Designing a nanobody against a cyanobacterial HMA domain-containing protein

The target, an HMA domain-containing protein from Cyanobacteriota: MTLQLTRDFTIEVIDLNRVEIMTLQFKVPNMACSACGDTITKAIKAIDPVATVQTNSKTKLVEVDTQASEAEILQAITEAGYTVA

The starting nanobody (both chains are numbered sequentially): QVQLQESGGGLVAAGGSLRLSCAASGNVDSISISGWYRQAPGKERELVASISFFGRPYYADSVKGRFTISRDNAKNTVYLAMASLKPEDTAVYYCAAATLYLISGLRLREKDVDYWGQGTQVTVSS

Modelled complex:
């Protein structure tokens, strides 16, 4: 693996190759409609702009692929006014 | 309550294919992740594959490339397509589902399973 960054991603590539992309699944009981899902998505992407987010207001499920920590994701959702059970 | 009903097991020659089905009924909207476990004689029960509500799969290393898990949300059914079957795949296969409010990862851990099916036998003859 090449290790050079200039701004400089190559020095950090070893560390980035060890960054875990994790999948989180959780329920948001007060996600009542698709617009709530959009708000939750925006809150998560403010923490991790490259996160993948899927929501379903019938099942109340949110699924996130993210490099951010679980705690950061859950805090962002709570600050947006939603409950994570 | 959720009930899980497996079907599709049976006897098949090595190299053959089978497709297992797991129909869920009851409070199916509560299910966050589903999967298939198997238990061969004399062995511990092991995860084969799991799938999130949104269709994201996980596979055990022993079945990658040969098995495909999928789901049909309109039918509340999860499938396991098994190809290139080996005698080592002989086991009772169990459908499993979790309803936990927070799950990290796509791998369905046995301790997190809330509902099990009764199991279906798969026998692969050499």
């Amino acid at each position: 693996m090449t290790l050079q960054l200039t701004r400089d991603f190559t020095i950090e590539v070893i560390d980035l190759n060890r960054v875990e992309i994790m999948t989180l699944q959780f329920k948001v009981p007060n996600m009542a409609c698709s617009a709530c899902g959009d708000t939750i998505t925006k809150a998560i992407k403010a923490i991790d702009p490259v996160a993948t987010v899927q929501t379903n207001s019938k099942t109340k499920l949110v699924e996130v692929d993210t490099q951010a920590s679980e705690a950061e994701i859950l805090q962002a959702i709570t600050e947006a006014g939603y409950t994570v059970a | 309550q959720v009930q899980l009903q497996e079907s599709g097991g049976g006897l098949v020659a090595a190299g053959g294919s089978l497709r297992l089905s797991c129909a869920a009924s009851g409070n199916v909207d509560s299910i966050s992740i589903s999967g298939w476990y198997r238990q061969a004689p004399g062995k511990e029960r092991e995860l084969v594959a799991s799938i999130s509500f949104f269709g994201r799969p996980y596979y055990a290393d022993s079945v990658k490339g040969r098995f495909t898990i999928s789901r049909d949300n309109a039918k509340n059914t999860v499938y396991l397509a098994m190809a290139s079957l080996k005698p080592e795949d002989t086991a009772v296969y169990y459908c499993a589902a979790a309803t936990l409010y927070l799950i990290s990862g796509l791998r369905l851990r046995e301790k997190d399973v809330d509902y099990w099916g009764q199991g279906t036998q798969v026998t692969v003859s050499s």

All structures and effects described here come from computation, not experiment.

1. The nanobody's CDR2 residue S52 hydrogen-bonds to target E63, its F53 rests against target N56, T59 and L61, and CDR3's L100 grazes target K27. With S52->E, F53->L and L100->I, would you predict a stronger or weaker binder? Far weaker, with no reliable placement, so the start remains the working design. A glutamate may repel target E63, though no substitution is isolated.

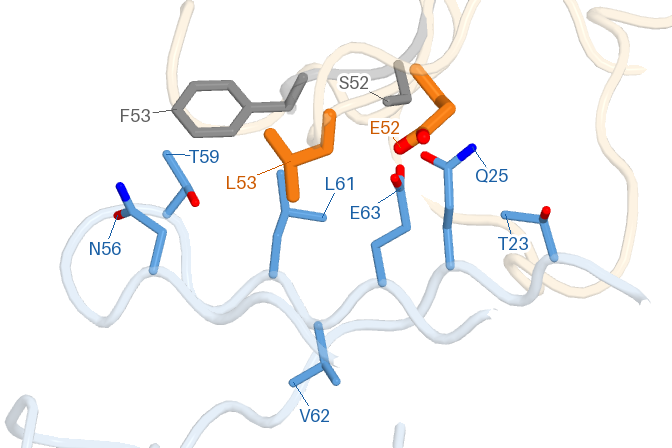
F53->L and S52->E overlaid on the earlier pose near target L61 and E63, with old side chains gray, new ones orange and target residues blue. These views use one predicted model apiece and draw its polar contacts as dashes; the text follows the consensus of the predictions, so the two can differ.

2. CDR1's S32 brushes target Q25, K27 and L61, CDR2's F54 lies across target Q54, T55, N56, L61 and E63, and CDR3's I103 pairs backbones with target Q25. Good or bad for predicted binding: S32->A, F54->Y and I103->G? Very bad; the mutant finds no convincing position. Glycine's flexibility could loosen the strand pairing.

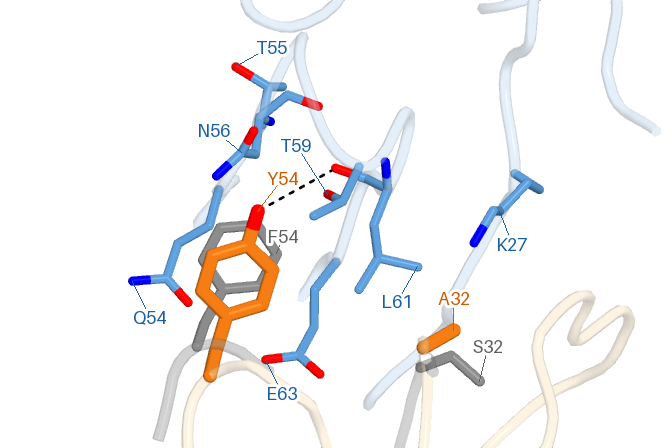
F54->Y and S32->A beside target K27, N56 and L61.

3. CDR1's I33 grazes target Q25, CDR2's R56 forms salt bridges with target E63 and D65, and L100 skims target K27. Do I33->N, R56->K and L100->V strengthen or weaken the modelled complex? They weaken it. N33 gains a hydrogen bond to target Q25, but K56 bridges only to target D65, and Y101 loses its backbone bond with target K27. Those losses may outweigh the gain.

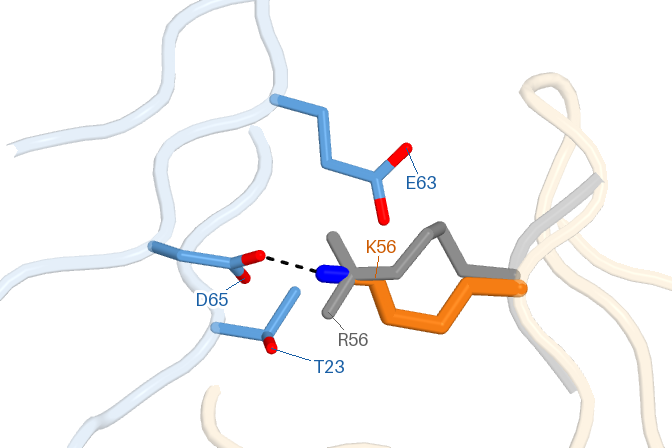
R56->K beside target E63 and D65.

4. CDR3's G105 pairs backbones with target T23. With G105->N, would you expect a stronger or weaker binder? Stronger, and this becomes the working design. N105 only grazes target T23, while L102 shifts from target E70 to L24. A hydrophobic neighbor may suit leucine better, but the contacts do not clearly explain the gain.

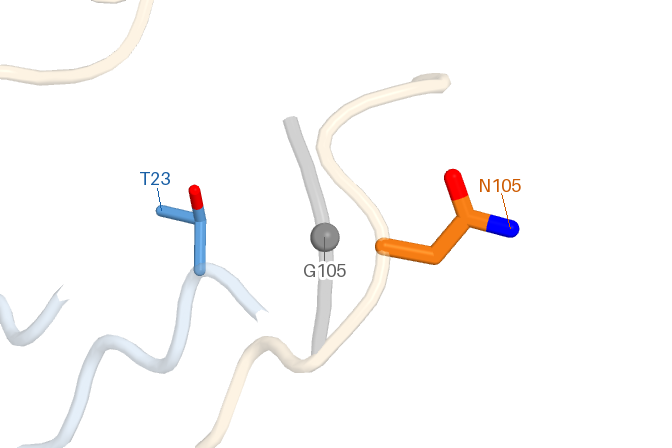
G105->N beside target T23.

5. L100 makes only glancing contact with target K27. Good or bad for predicted binding: L100->D? Very bad. D100 makes no lasting target contact, and despite new polar bonds elsewhere, L102 and I103 lose their packing against target L24 and Q25. The leucine may support the shape of CDR3.

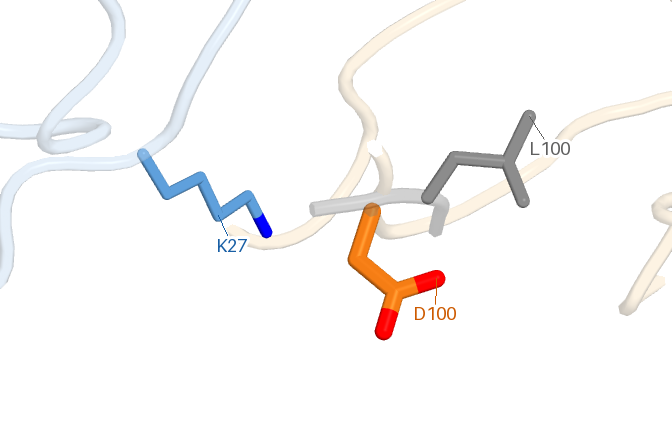
L100->D near target K27.

6. F53 covers target N56, T59 and L61, R56 pairs with target E63 and D65, and CDR3's L106 leans on target T23. Do F53->L, R56->Q and L106->Q strengthen or weaken the modelled complex? They weaken it greatly, leaving its arrangement uncertain. Losing a ring, a charge and a hydrophobic contact together may be too much.

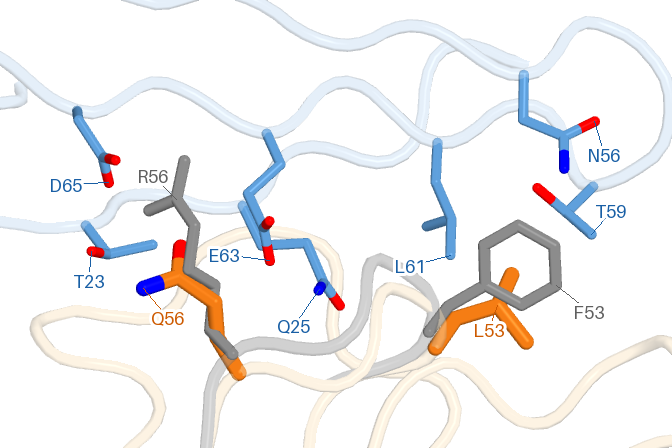
F53->L and R56->Q near target L61, E63 and D65.

7. R56 bridges to target E63 and D65. In CDR3, Y101 contacts target K27 and A85, L102 target L24, and I103 target Q25. With R56->K, Y101->V, L102->I and I103->V, would you predict a stronger or weaker binder? Stronger, and all four join the working design. K56 keeps only the bridge to target D65. V101 meets target V84 and A85, I102 meets target F26 and V84, the backbone pairing holds, and S104 gains a hydrogen bond to target E70. Beta-branched residues favor extended strands and may suit this pairing, though none can be credited alone.

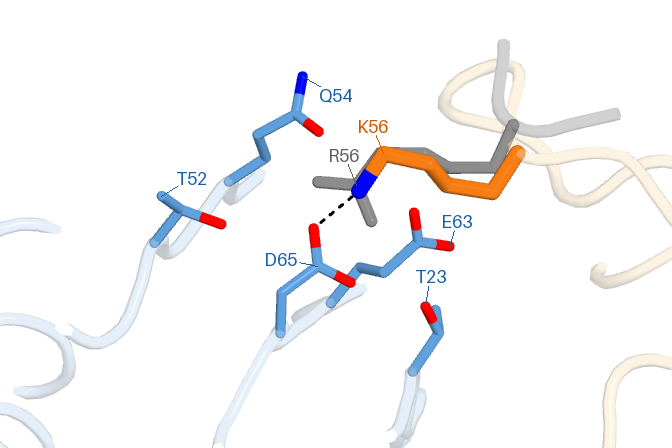
R56->K near target Q54, E63 and D65.

8. In CDR1, D29 touches target K58 and T59, and S30's backbone bonds to target K27. S52 bonds to target E63, and I102 nestles against target F26 and V84. Good or bad for predicted binding: D29->W, S30->Q, S52->N and I102->T? Very bad, with no dependable pose. Threonine may be too polar for that hydrophobic patch, or the larger residues may crowd the interface.

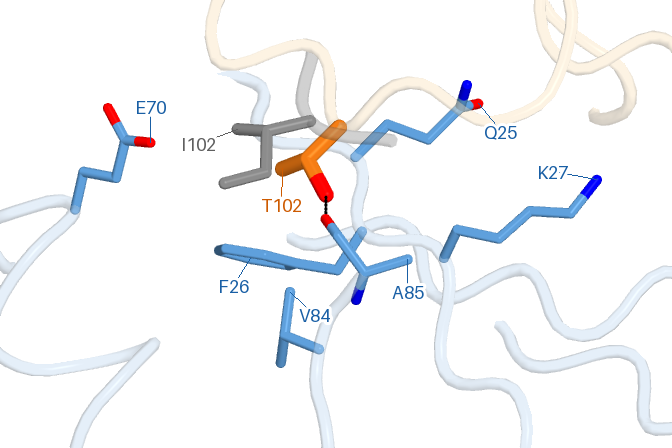
I102->T near target F26 and V84.

9. S52 and F53 hold target E63 and L61 respectively, I102 contacts target F26 and V84, and V103 runs along target Q25. Do S52->R, F53->T, I102->D and V103->Y strengthen or weaken the modelled complex? They weaken it severely, and no clear binding mode emerges. Putting aspartate against hydrophobic residues is one plausible cost.

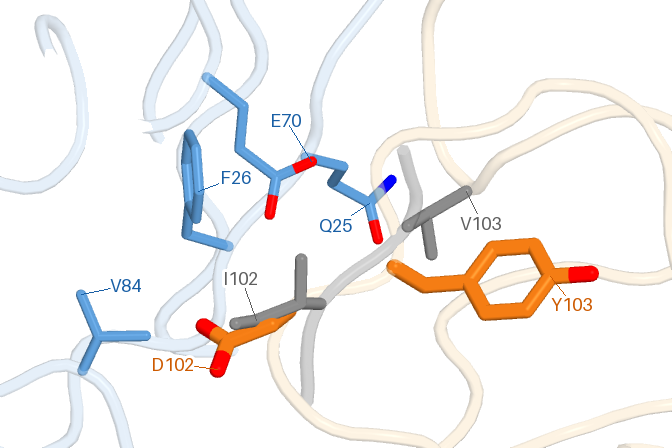
I102->D and V103->Y overlaid on the earlier pose near target Q25, F26 and V84.

10. CDR1's I31 skims target L61, S32's backbone bonds to target Q25, and CDR3's S104 bonds to target E70. With I31->V, S32->R and S104->N, would you expect a stronger or weaker binder? Much weaker, and it cannot be placed reliably. Arginine may not fit where a small serine sat, though the cause is unresolved.

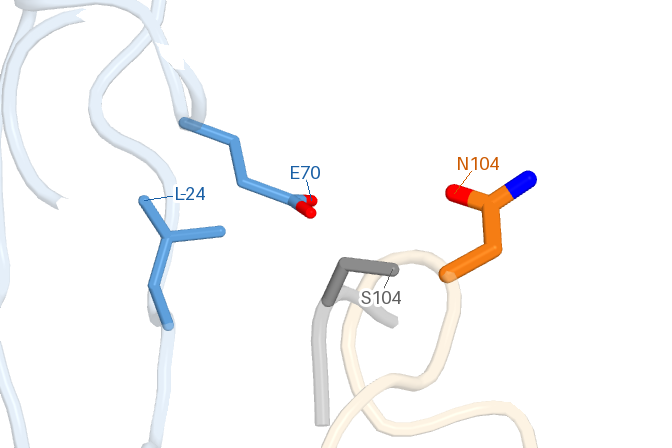
S104->N overlaid on the earlier pose near target L24 and E70.

11. S104 hydrogen-bonds to E70 on a target helix. Good or bad for predicted binding: S104->Y? Bad. Y104 keeps that bond and settles against target L24 and E70, and N105 gains bonds to target T23. However, I102 loses target F26 and V84, suggesting that in this loop the ring fits at its neighbor's expense.

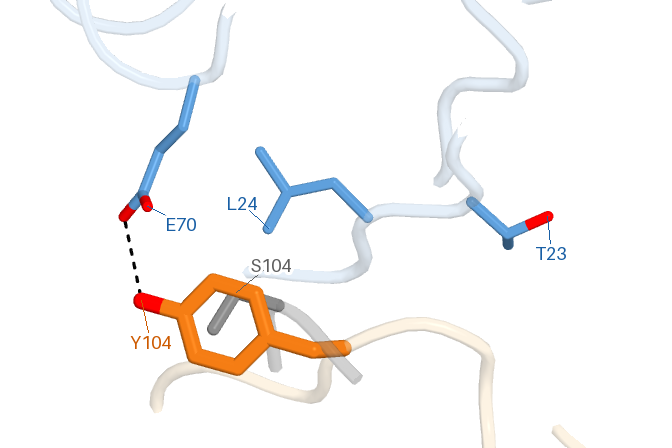
S104->Y beside target L24 and E70.

12. S52 bonds to target E63, K56 bridges to target D65, and V103 lies along target Q25. Do S52->N, K56->N and V103->T strengthen or weaken the modelled complex? They weaken it greatly, leaving no trustworthy pose. Altering both residues that face the target's acidic pair may be responsible.

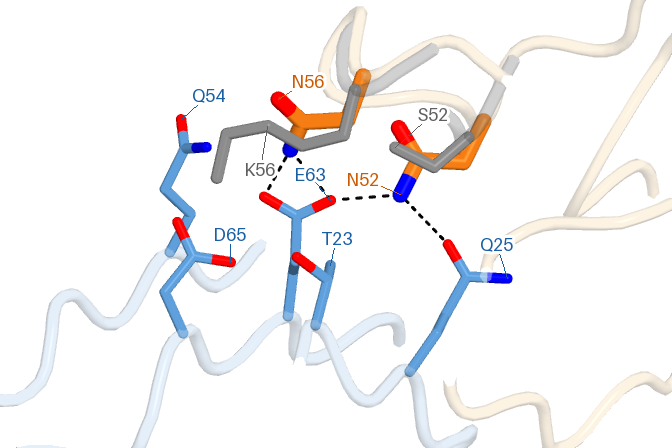
K56->N and S52->N near target E63 and D65.

13. F54 spans the target strands at Q54, T55, N56, L61 and E63. With F54->Y, would you predict a stronger or weaker binder? Weaker. Y54 keeps those contacts and adds hydrogen bonds to the target backbone at N56 and L61, but S104 loses its bond to target E70. The new bonds may not repay the cost of burying a hydroxyl.

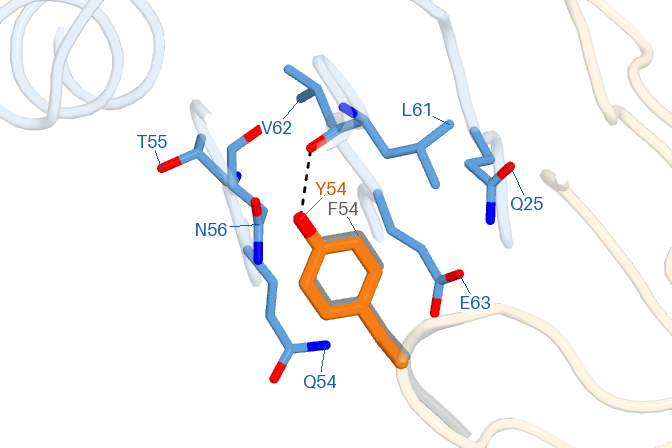
F54->Y beside target N56, L61 and E63.

14. S52 supplies a hydrogen bond to target E63. Good or bad for predicted binding: S52->P? Very bad; this substitution alone leaves the pose unresolved. Proline cannot donate that bond and may also distort CDR2.

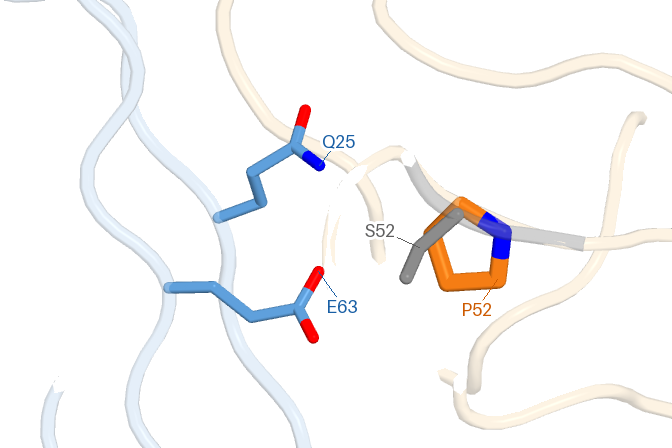
S52->P overlaid on the earlier pose near target Q25 and E63.

15. S32 and V103 make backbone bonds to target Q25, V101 contacts target K27, V84 and A85, and S104 bonds to target E70. Do S32->L, V101->Y, V103->Y and S104->H strengthen or weaken the modelled complex? They weaken it sharply, with no credible placement. Every side chain grows, so crowding is plausible, although the starting design accommodated Y101.

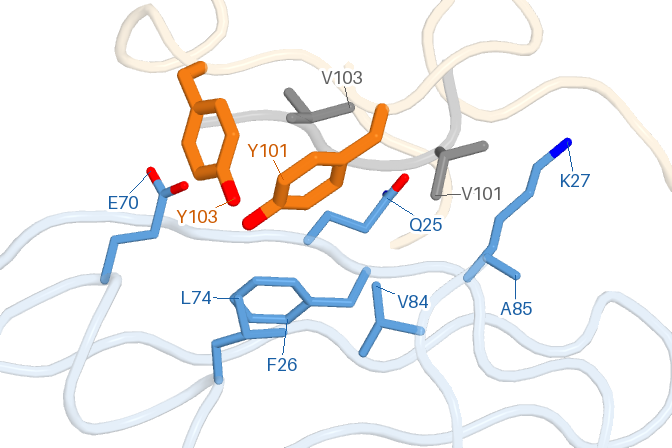
V101->Y and V103->Y overlaid on the earlier pose near target Q25, K27 and V84.

16. In CDR3, S104 bonds to target E70, L106 rests on target T23, and R109 has no lasting target contact. With S104->Y, L106->G and R109->P, would you expect a stronger or weaker binder? Stronger, and all three enter the working design. Y104 lies against target L24 and bonds to E70, while G106 and P109 make no persistent contact. The F53 and F54 backbones gain bonds to target Q25, although K56 loses its salt bridge and I102 leaves target F26. Since S104->Y alone hurt the prediction, one or both companions probably help by reshaping the loop.

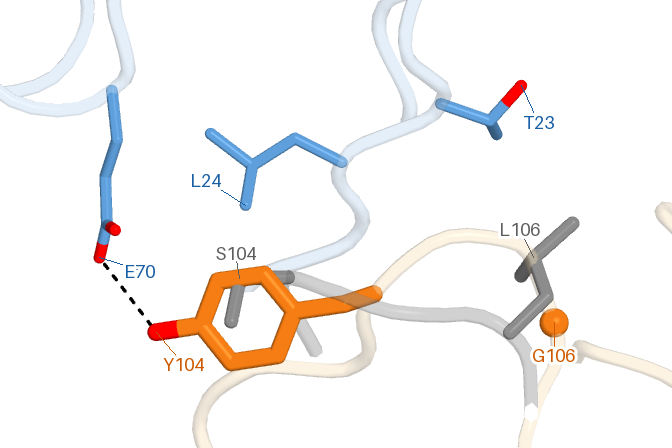
S104->Y and L106->G near target T23, L24 and E70.

17. D29 touches target K58, S30's backbone bonds to target K27, F53 covers target N56, T59 and L61, and K56 leans on target T23. Good or bad for predicted binding: D29->S, S30->V, F53->N and K56->R? Bad. V30 keeps the backbone bond and R56 bridges to target E63 and D65, but S29 loses contact and N53 keeps only target L61 of its packing partners. The salt bridges apparently cannot offset the lost packing.

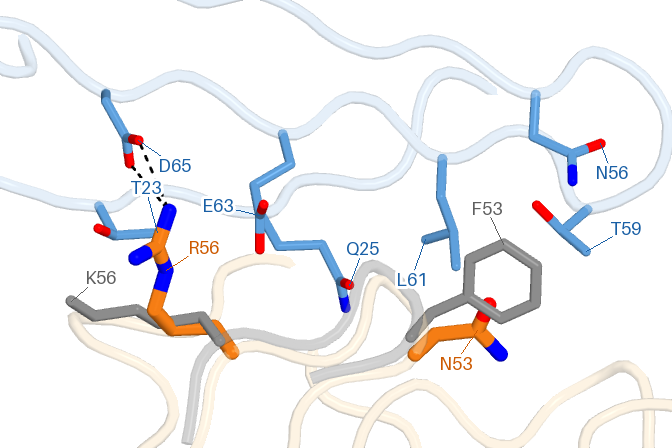
F53->N and K56->R near target L61, E63 and D65.

18. D29 contacts target K58, S52 bonds to target E63, and I102 rests on target V84. Do D29->N, S52->K and I102->L strengthen or weaken the modelled complex? They weaken it greatly. N29 adds contact with target T59, K52 bridges to target E63, and L102 moves to target L24 and F26, but N105 loses its bonds to target T23. The long lysine or the shifted leucine may displace that end of the strand pairing.

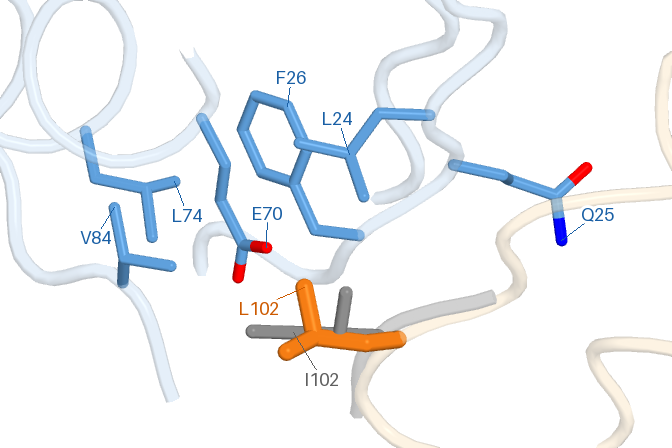
I102->L near target L24, F26 and V84.

19. S52 bonds to target E63, K56 touches target T23, and V101 and V103 pair backbones with target K27 and Q25. With S52->G, K56->R, V101->T and V103->I, would you predict a stronger or weaker binder? Far weaker. T101 and I103 keep the pairing and R56 bridges to target E63 and D65. But G52 cannot bond to target E63, F54 and T99 lose backbone bonds, and I102 leaves target V84. The missing serine hydroxyl is a likely contributor.

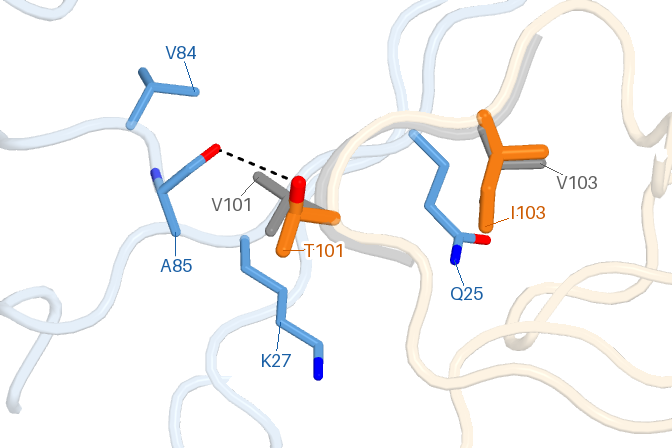
V101->T and V103->I near target Q25, K27 and A85.

The best design comes from mutant 16 and is predicted to bind far better than the start: QVQLQESGGGLVAAGGSLRLSCAASGNVDSISISGWYRQAPGKERELVASISFFGKPYYADSVKGRFTISRDNAKNTVYLAMASLKPEDTAVYYCAAATLVIVYNGRLPEKDVDYWGQGTQVTVSS

It carries R56->K, Y101->V, L102->I, I103->V, S104->Y, G105->N, L106->G and R109->P.

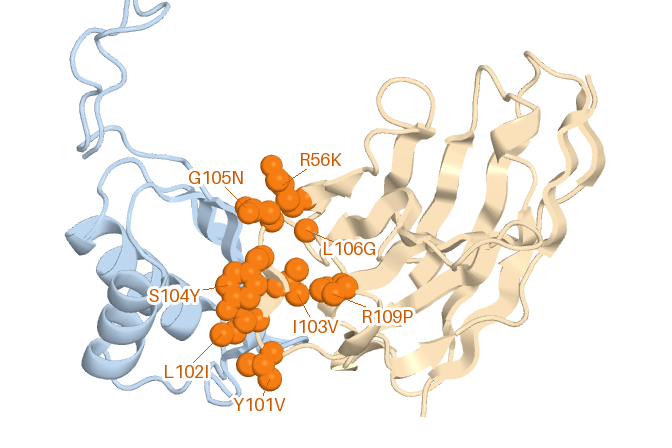
The final complex, with the target pale blue, the nanobody pale orange and the changed side chains as orange spheres.

The predictions favor a CDR3 that pairs backbones with target T23, Q25 and K27 through binder positions 105, 103 and 101. Compact, beta-branched hydrophobic residues suit 101 to 103, with 101 and 102 reaching target A85 and V84. Asparagine is preferred to glycine at 105. Tyrosine at 104 serves target L24 and E70, but was favored only alongside G106 and P109.

In CDR2, the predictions favor phenylalanines at 53 and 54 over the target surface around N56 and L61, and serine at 52 facing target E63. Every mutant replacing that serine fared far worse, though only proline was tested alone. CDR1 retains small residues at 30 and 32, whose backbones bond to target K27 and Q25. A salt bridge from binder position 56 appears dispensable.

The predictions argue against aspartate at 100, tyrosine at 54 and, less certainly, polar residues at 102 or bulky ones at 32 and 103. Added hydrogen bonds or salt bridges often failed to help when existing packing or backbone pairing was lost.